# Designing a nanobody against an SRCR domain-containing protein

The target is an SRCR domain-containing protein from Pseudidiomarina salinarum.

Target sequence: MNGRGYQLSLRPWRWTQLPATVWGVDSDTAVWVQLDDLDQCGWRTEAPILMTPWCAVFRVSNGGAQRRWLWFWRAWMSESDYRRLSRLLCLWREHR

Starting nanobody, numbered sequentially along the chain: QVQLVESGGGLVQAGGSLRLSCAASGSISSIYIMGWYRQAPGKERELVAAITSLGYTLYADSVKGRFTISRDNAKNTVYLQMNSLKPEDTAVYYCNFDQLDFPFVSYDDDSYWGKGTPVTVSS

Computed backbone of the complex, before any changes:
């Protein structure tokens, strides 16, 4: 597992300290790892990407065998984390 | 748990237009993504266009400006208007419905597919 870069903790309930899910992402490759999952495989970001002021929606794949949609709500993370996510996805989109 | 009924394919000459439709029925959640994928012989199935349950759209680069996806919320039906068709658009087009479970990741068990609708674009 190489989830270096930064972590995104998704917290639907701000009054609790436990996130619903935690994702690591490598900012150079845009490869994601779900850190709260027992199977910690890498998920490559795929185009197209939807970025809005309220959410990010995009597809990820693990070596082409499985694909998943990720739908990350801004309200579930800090404002700074959402800005960082937005920057990562926009830069990735420019390089592809 | 979700059934998809596709229609609208066929044979068309280059430069022509077709409209695909896909109606979903069954247990529909509030957070989902519907769309079309296509698969040409000898190629991998690829995403063509998708629309989210909030109405946002996504398109493959190869179809931007030519294809338009839209949704009729009252009937849980999506439409793909395909204009300026090219021979390379020839493929079987599959309607897809993905439900997202909390915390809003789609899993294979919540992915539903139509039977496929052949589209042939002759030169």
């Amino acid at each position: 597992m190489n989830g270096r870069g930064y972590q995104l903790s998704l917290r639907p309930w701000r009054w609790t300290q436990l996130p619903a899910t935690v994702w690591g992402v490598d900012s150079d490759t845009a490869v994601w790892v779900q850190l709260d999952d027992l199977d910690q495989c890498g998920w490559r970001t795929e185009a197209p990407i939807l970025m809005t002021p309220w959410c990010a929606v995009f597809r990820v794949s693990n070596g082409g065998a499985q694909r998943r949609w990720l739908w990350f709500w801004r309200a579930w993370m800090s404002e700074s984390d959402y800005r960082r996510l937005s920057r990562l996805l926009c830069l990735w989109r420019e390089h592809r | 748990q979700v059934q998809l009924v596709e229609s609208g394919g066929g044979l068309v000459q280059a430069g022509g237009s077709l409209r695909l439709s896909c109606a979903a029925s069954g247990s529909i959640s509030s957070i989902y993504i519907m769309g079309w994928y296509r698969q040409a012989p000898g190629k991998e199935r690829e995403l063509v266009a998708a629309i989210t349950s909030l109405g946002y759209t996504l398109y493959a680069d190869s179809v931007k400006g030519r294809f338009t996806i839209s949704r009729d919320n009252a009937k849980n039906t999506v439409y793909l208007q395909m204009n300026s068709l090219k021979p390379e658009d020839t493929a079987v087009y599959y309607c897809n419905f993905d439900q997202l479970d909390f915390p809003f990741v789609s899993y294979d068990d919540d992915s539903y597919w139509g039977k496929g609708t052949p589209v042939t674009v002759s030169s």

All structures and outcomes here are computed predictions rather than laboratory measurements.

## Step 1: Y32->L and F104->G

Problem: What happens when the binder trades two aromatic rings through Y32->L in CDR1 and F104->G in CDR3?

Solution: The variant is predicted to bind far worse, so the starting design remains the parent. Binder Y32 only grazes target W71, while F104 pairs backbones with it and rests against target W73 and W76. The variant cannot be placed reliably, and neither substitution can be blamed alone.

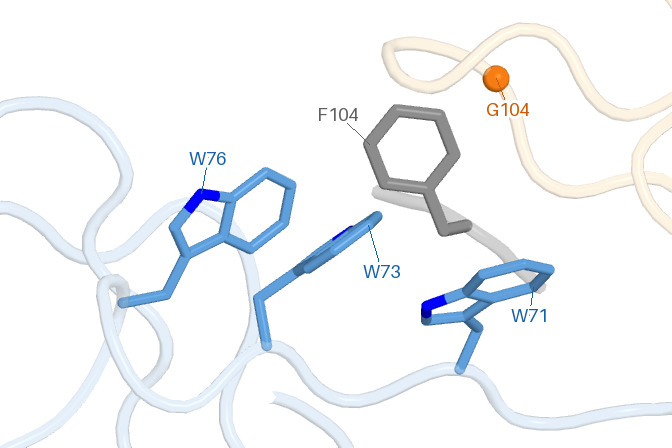
F104->G is overlaid on the parent's pose, with the old side chain gray, the new residue orange and target W71, W73 and W76 blue. Dashes in these pictures mark polar contacts in a single prediction; the text follows the consensus of the predictions, so the two can differ.

## Step 2: S53->A and Y107->E

Problem: How do S53->A in CDR2 and Y107->E in CDR3 fare?

Solution: They underperform badly in silico, leaving no dependable pose. Binder S53 hardly reaches target W71, but Y107 lies against target R68. Although glutamate complements arginine's charge, it may be a poor replacement for a flat ring.

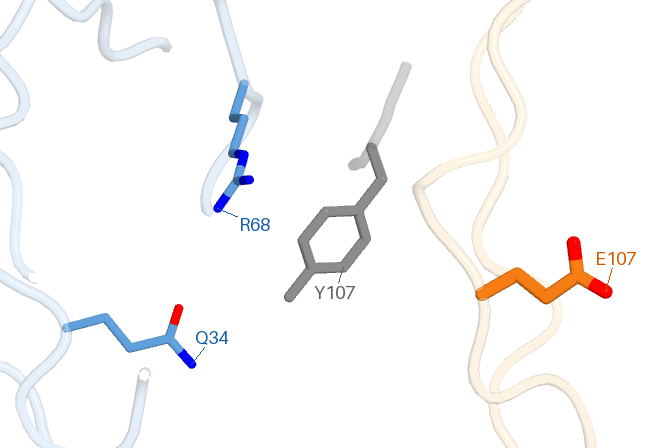
Y107->E is overlaid on the parent's pose beside target Q34 and R68.

## Step 3: D98->E and F102->P

Problem: What follows from D98->E and F102->P, which lengthen an acid and stiffen CDR3?

Solution: The modelled interface improves, and this becomes the parent. Binder E98 still touches target W69 without aspartate's hydrogen bond, while framework Y37 switches its hydrogen bond from target R59 to W69. Binder L100 moves from target W71 to W69, and position 102 exchanges target P12, A20 and W76 for L18. Either substitution could account for the gain.

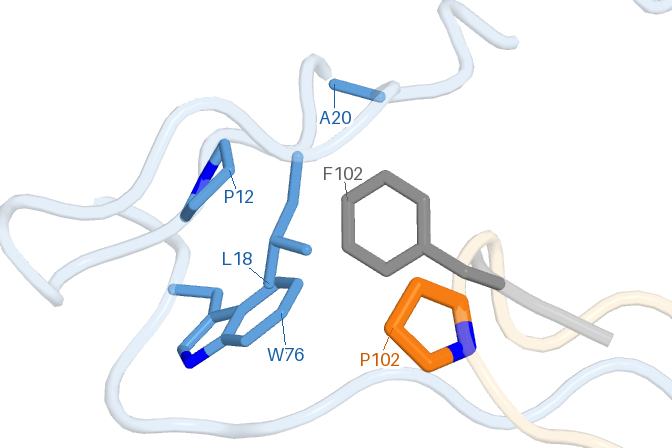
F102->P is shown with target P12, L18, A20 and W76.

## Step 4: T57->D and E98->D

Problem: What if T57->D in CDR2 accompanies the reversal E98->D in CDR3?

Solution: The result is a poorer predicted binder. Binder D98 regains its hydrogen bond to target W69, but Y37 loses its own. Position 57 skims target L50 either way. The cost may lie in the exchanged bond or the added charge.

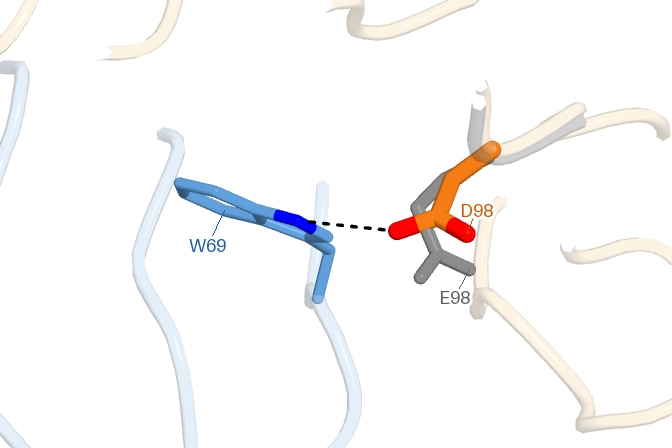
E98->D is shown beside target W69.

## Step 5: Y32->L and T52->E

Problem: How does the binder respond to Y32->L in CDR1 with T52->E in CDR2?

Solution: Predicted binding falls sharply, and no reliable pose emerges. In the parent, binder T52 sits against target W71, which Y32 only brushes. A longer, charged side chain plausibly suits that aromatic surface poorly, though Y32->L may contribute.

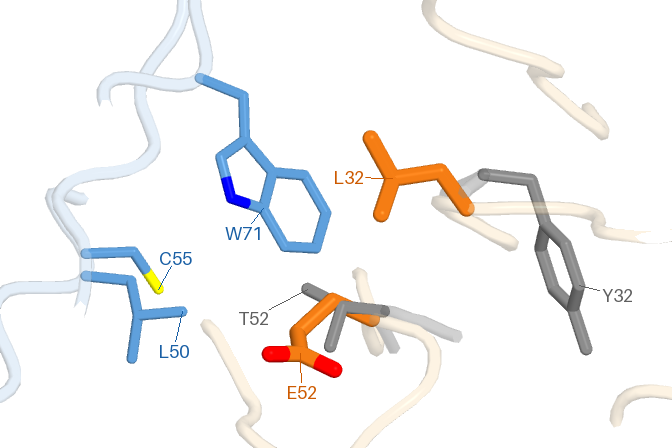
T52->E and Y32->L are overlaid on the parent's pose near target L50, C55 and W71.

## Step 6: F104->I, V105->E and S106->P

Problem: What comes of rewriting a stretch of CDR3 with F104->I, V105->E and S106->P?

Solution: The modelled interface deteriorates severely, with no trustworthy placement. Binder F104 and S106 originally pair backbones with target W71 and W69, while V105 meets target W23, R68 and L70. Proline lacks a backbone NH and may disrupt this pairing, and glutamate brings charge to a largely hydrophobic patch.

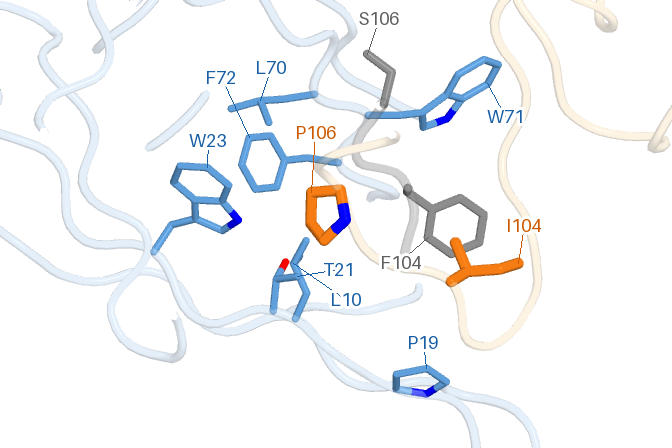
F104->I and S106->P are overlaid on the parent's pose near target W23, L70, W71 and F72.

## Step 7: T57->Y and D108->E

Problem: What is the effect of two larger side chains, T57->Y in CDR2 and D108->E in CDR3?

Solution: The pair is predicted to be harmful. Binder D108 hydrogen-bonds to target Q66, whereas E108 finds no lasting partner, suggesting that the acid's length matters. Binder Y57, like threonine before it, scarcely reaches target L50.

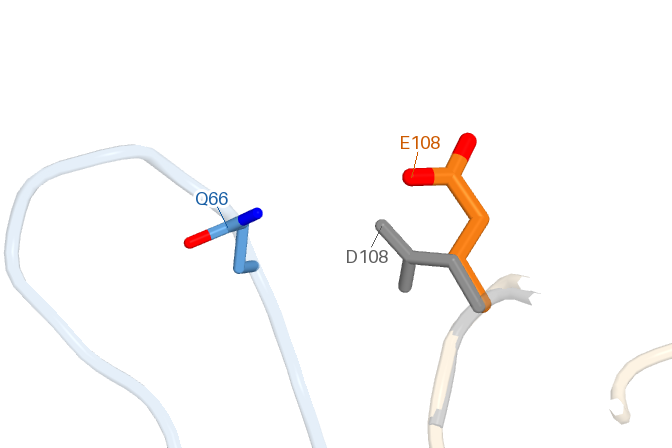
D108->E is shown beside target Q66.

## Step 8: I33->G and Y56->N

Problem: How do two smaller residues, I33->G in CDR1 and Y56->N in CDR2, compare with the parent?

Solution: They make a much poorer predicted binder with no settled pose. Binder I33 had covered target W69 and W71, and Y56 had leaned on target L50 and T52. Together the substitutions probably remove too much nonpolar surface.

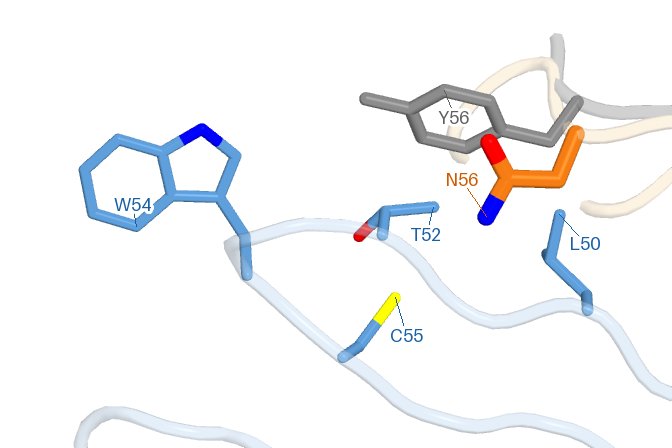
Y56->N is overlaid on the parent's pose beside target L50, T52, W54 and C55.

## Step 9: I31->V and I33->E

Problem: What do I31->V and I33->E do in CDR1?

Solution: The design underperforms greatly in silico, and its placement is uncertain. In the parent, binder I31 touches target W71 and W73, and I33 touches target W69 and W71. Valine is a modest trim, so the carboxylate among tryptophans is the likelier cause.

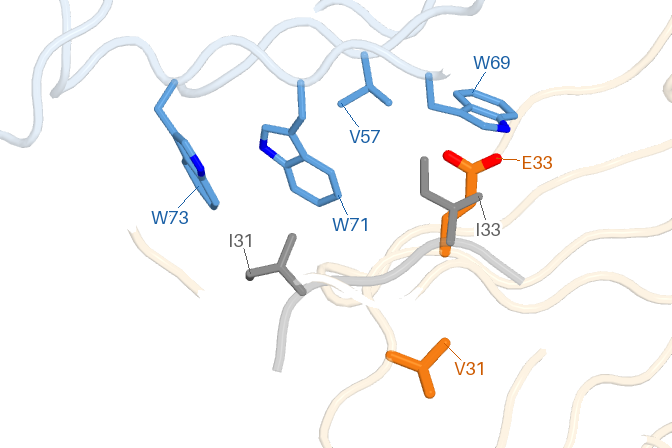
I33->E and I31->V are overlaid on the parent's pose near target V57, W69, W71 and W73.

## Step 10: I31->L and L58->D

Problem: What happens with I31->L in CDR1 and L58->D in CDR2?

Solution: Binding is predicted to be far worse. Binder L58 had nestled against target P48, I49, L50 and W69. In a shifted pose, D58 hydrogen-bonds to the backbone of target I49 and forms a salt bridge with target R96. However, binder positions 37, 47, 50 and 58 all lose target W69, and position 31 loses target W73. The new polar contacts apparently cannot repay those losses.

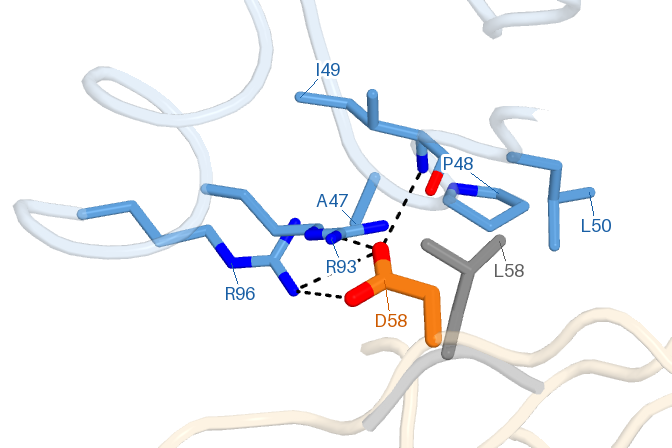
L58->D is shown near target P48, I49, L50, R93 and R96, with the parent overlaid on the new pose.

## Step 11: I31->N, Y107->D and D108->V

Problem: How does I31->N in CDR1 combine with Y107->D and D108->V in CDR3?

Solution: The modelled interface deteriorates markedly. Binder position 31 lets go of target W71 and W73, position 107 leaves target R68, and position 108 loses its hydrogen bond to target Q66. New contacts elsewhere, including binder Y56 with target C55, seem insufficient to compensate.

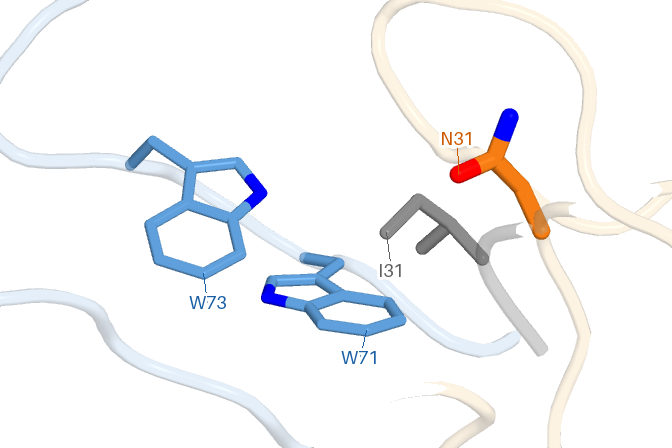
I31->N is shown with target W71 and W73.

## Step 12: Y59->V and L100->N

Problem: What results from Y59->V in CDR2 and L100->N in CDR3?

Solution: This pair is predicted to be very harmful and yields no credible pose. Binder Y59 had only grazed target P48, while L100 lay against target W69. A polar amide may cover tryptophan less well, or the tyrosine may support the binder's own fold.

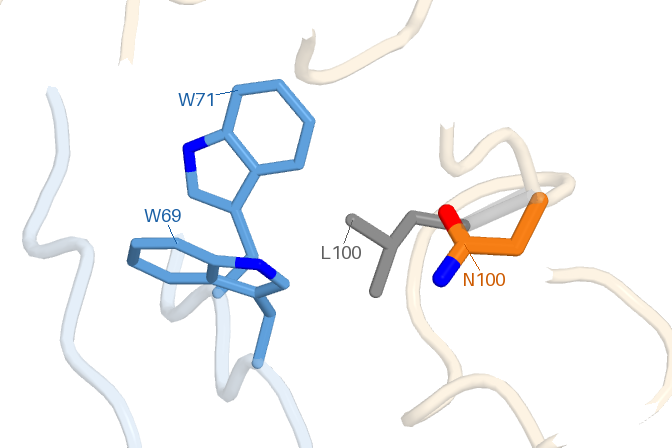
L100->N is shown with target W69 and W71.

## Step 13: L54->V, Y59->F and S106->L

Problem: Where do L54->V and Y59->F in CDR2, plus S106->L in CDR3, leave the design?

Solution: It is a far poorer predicted binder, without a clear placement. Binder L54 had reached target W71 and W73, Y59 had skimmed target P48, and S106 had hydrogen-bonded to the backbone of target W69. Valine's shorter reach and the loss of serine's hydroxyl are both plausible causes.

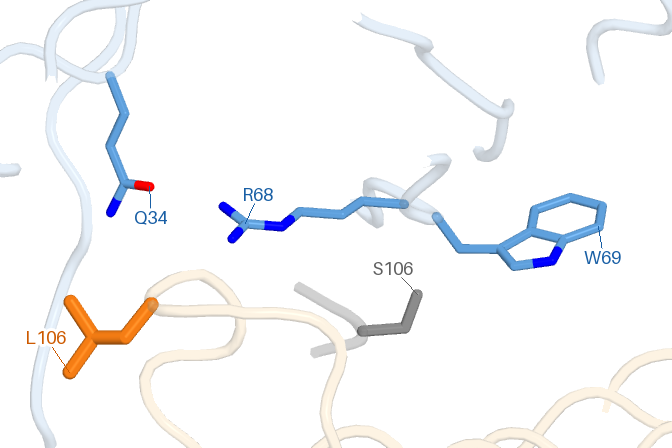
S106->L is overlaid on the parent's pose beside target Q34, R68 and W69.

## Step 14: Y56->G and S106->A

Problem: What changes with Y56->G in CDR2 and S106->A in CDR3?

Solution: Predicted binding drops steeply, and the pose is unresolved. Glycine removes the binder ring that met target L50 and T52. Alanine permits backbone pairing with target W69 but offers no side-chain hydrogen bond. Either loss could matter.

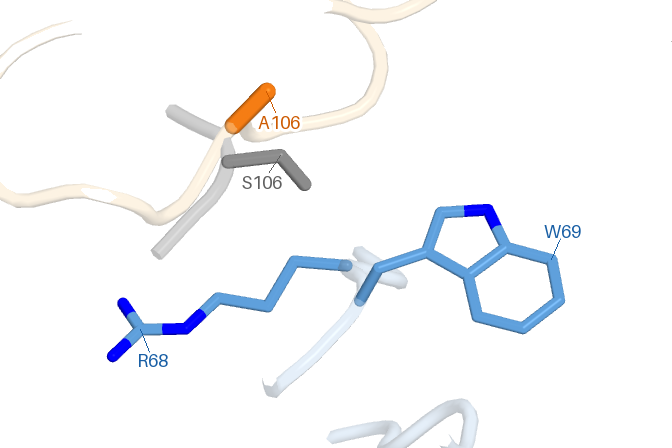
S106->A is shown with target R68 and W69.

## Step 15: P102->F, P103->Y and F104->G

Problem: What if P102->F, P103->Y and F104->G redistribute the rings of CDR3?

Solution: The variant outperforms the parent in silico and replaces it. Binder F102 reaches target W13 as well as L18. Binder Y103 keeps target T21, adds P12 and hydrogen-bonds to the backbone of P19. G104 gives up the ring contacts but retains backbone pairing with target W71. Elsewhere, CDR2 gains target C55 and V57, while binder I31, I33 and L100 shed tryptophan contacts.

F104->G also appears in step 1, so its effect may depend on its neighbours, or Y32->L may explain that earlier result.

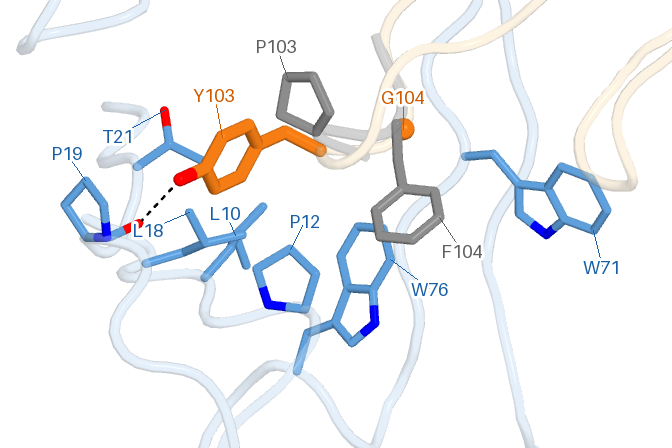
P103->Y and F104->G are shown with target P12, L18, P19, T21, W71 and W76.

## Step 16: E98->D and Q99->E

Problem: How does this CDR3 respond to E98->D and Q99->E?

Solution: The pair is predicted to be helpful and is carried forward. Binder D98 adds a hydrogen bond to target W69, and Y103 gains target L18. Position 99 has no stable target contact before or after. Since E98->D is also part of the unfavorable step 4, its hydrogen bond cannot simply take the credit.

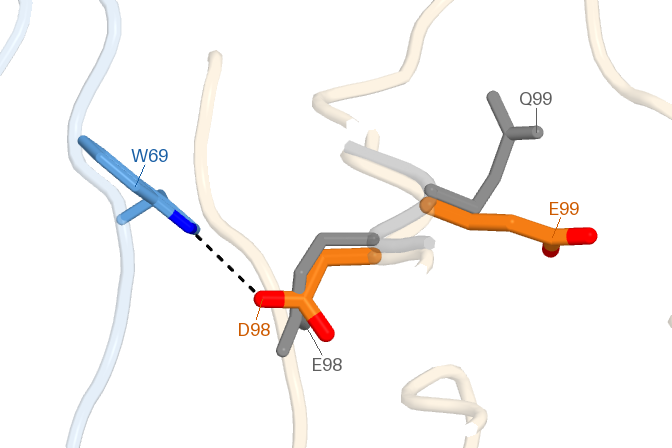
E98->D and Q99->E are shown beside target W69.

## Step 17: D98->E and F102->L

Problem: What do D98->E and F102->L in CDR3 do to the new parent?

Solution: The variant is predicted to bind worse. Binder E98 stays against target W69 but loses the hydrogen bond. In this parent F102 spans target W15, T16 and L18, whereas leucine reaches only L18. Both losses may contribute.

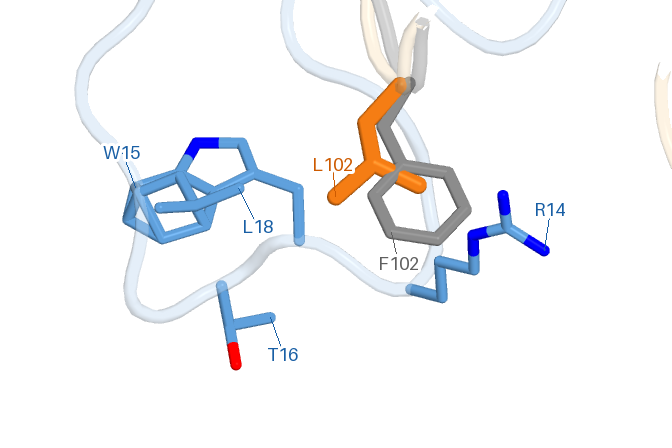
F102->L is shown with target R14, W15, T16 and L18.

## Step 18: T52->I and F102->M

Problem: How do the nonpolar substitutions T52->I in CDR2 and F102->M in CDR3 fare?

Solution: They underperform in silico. Binder I52 keeps target V57 and W71 and adds L50, but binder Y56 loses target C55, W71 and W73. M102 retains only target L18. Isoleucine may displace the nearby tyrosine, and methionine may lack the ring's breadth.

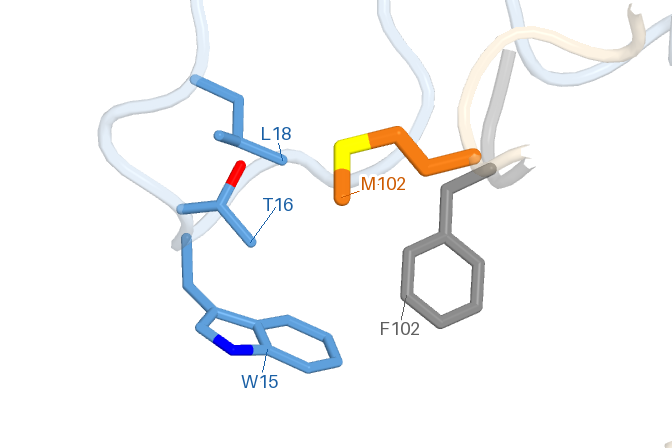
F102->M is shown with target W15, T16 and L18.

## The resulting design

The best design comes from step 16 and is a far better predicted binder than the start. Its net substitutions are Q99->E, P103->Y and F104->G.

Final sequence: QVQLVESGGGLVQAGGSLRLSCAASGSISSIYIMGWYRQAPGKERELVAAITSLGYTLYADSVKGRFTISRDNAKNTVYLQMNSLKPEDTAVYYCNFDELDFYGVSYDDDSYWGKGTPVTVSS

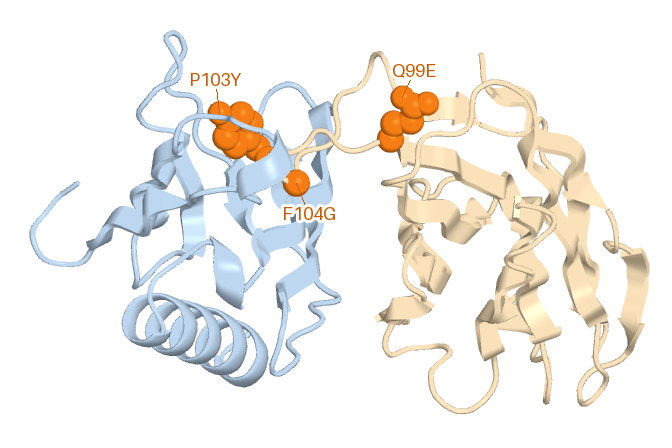
The final complex shows the target in pale blue and the binder in pale orange, with side chains that differ from the start as orange spheres.

## What this target wants from a binder

The predictions favor a largely hydrophobic cover over target W69, W71, W73 and the P48 to L50 stretch. Binder I31, I33, L47, A50, L54, L58 and L100 supply it, alongside a compact T52 and an aromatic Y56.

In CDR3, they favor backbone pairing from G104 and S106 to target W71 and W69, with nonpolar V105 between them and serine's hydroxyl intact. Rings suit binder position 102 against target W15, T16 and L18, position 103 near target P19, and position 107 against target R68. The preferred loop also carries the acids D98, which hydrogen-bonds to target W69, and E99, whose role the contacts do not explain.

The predictions argue against charging or stripping back the hydrophobic cover, replacing binder S106, or exchanging binder Y107 for an acid. Because every step combines substitutions, these preferences for individual positions remain inferences.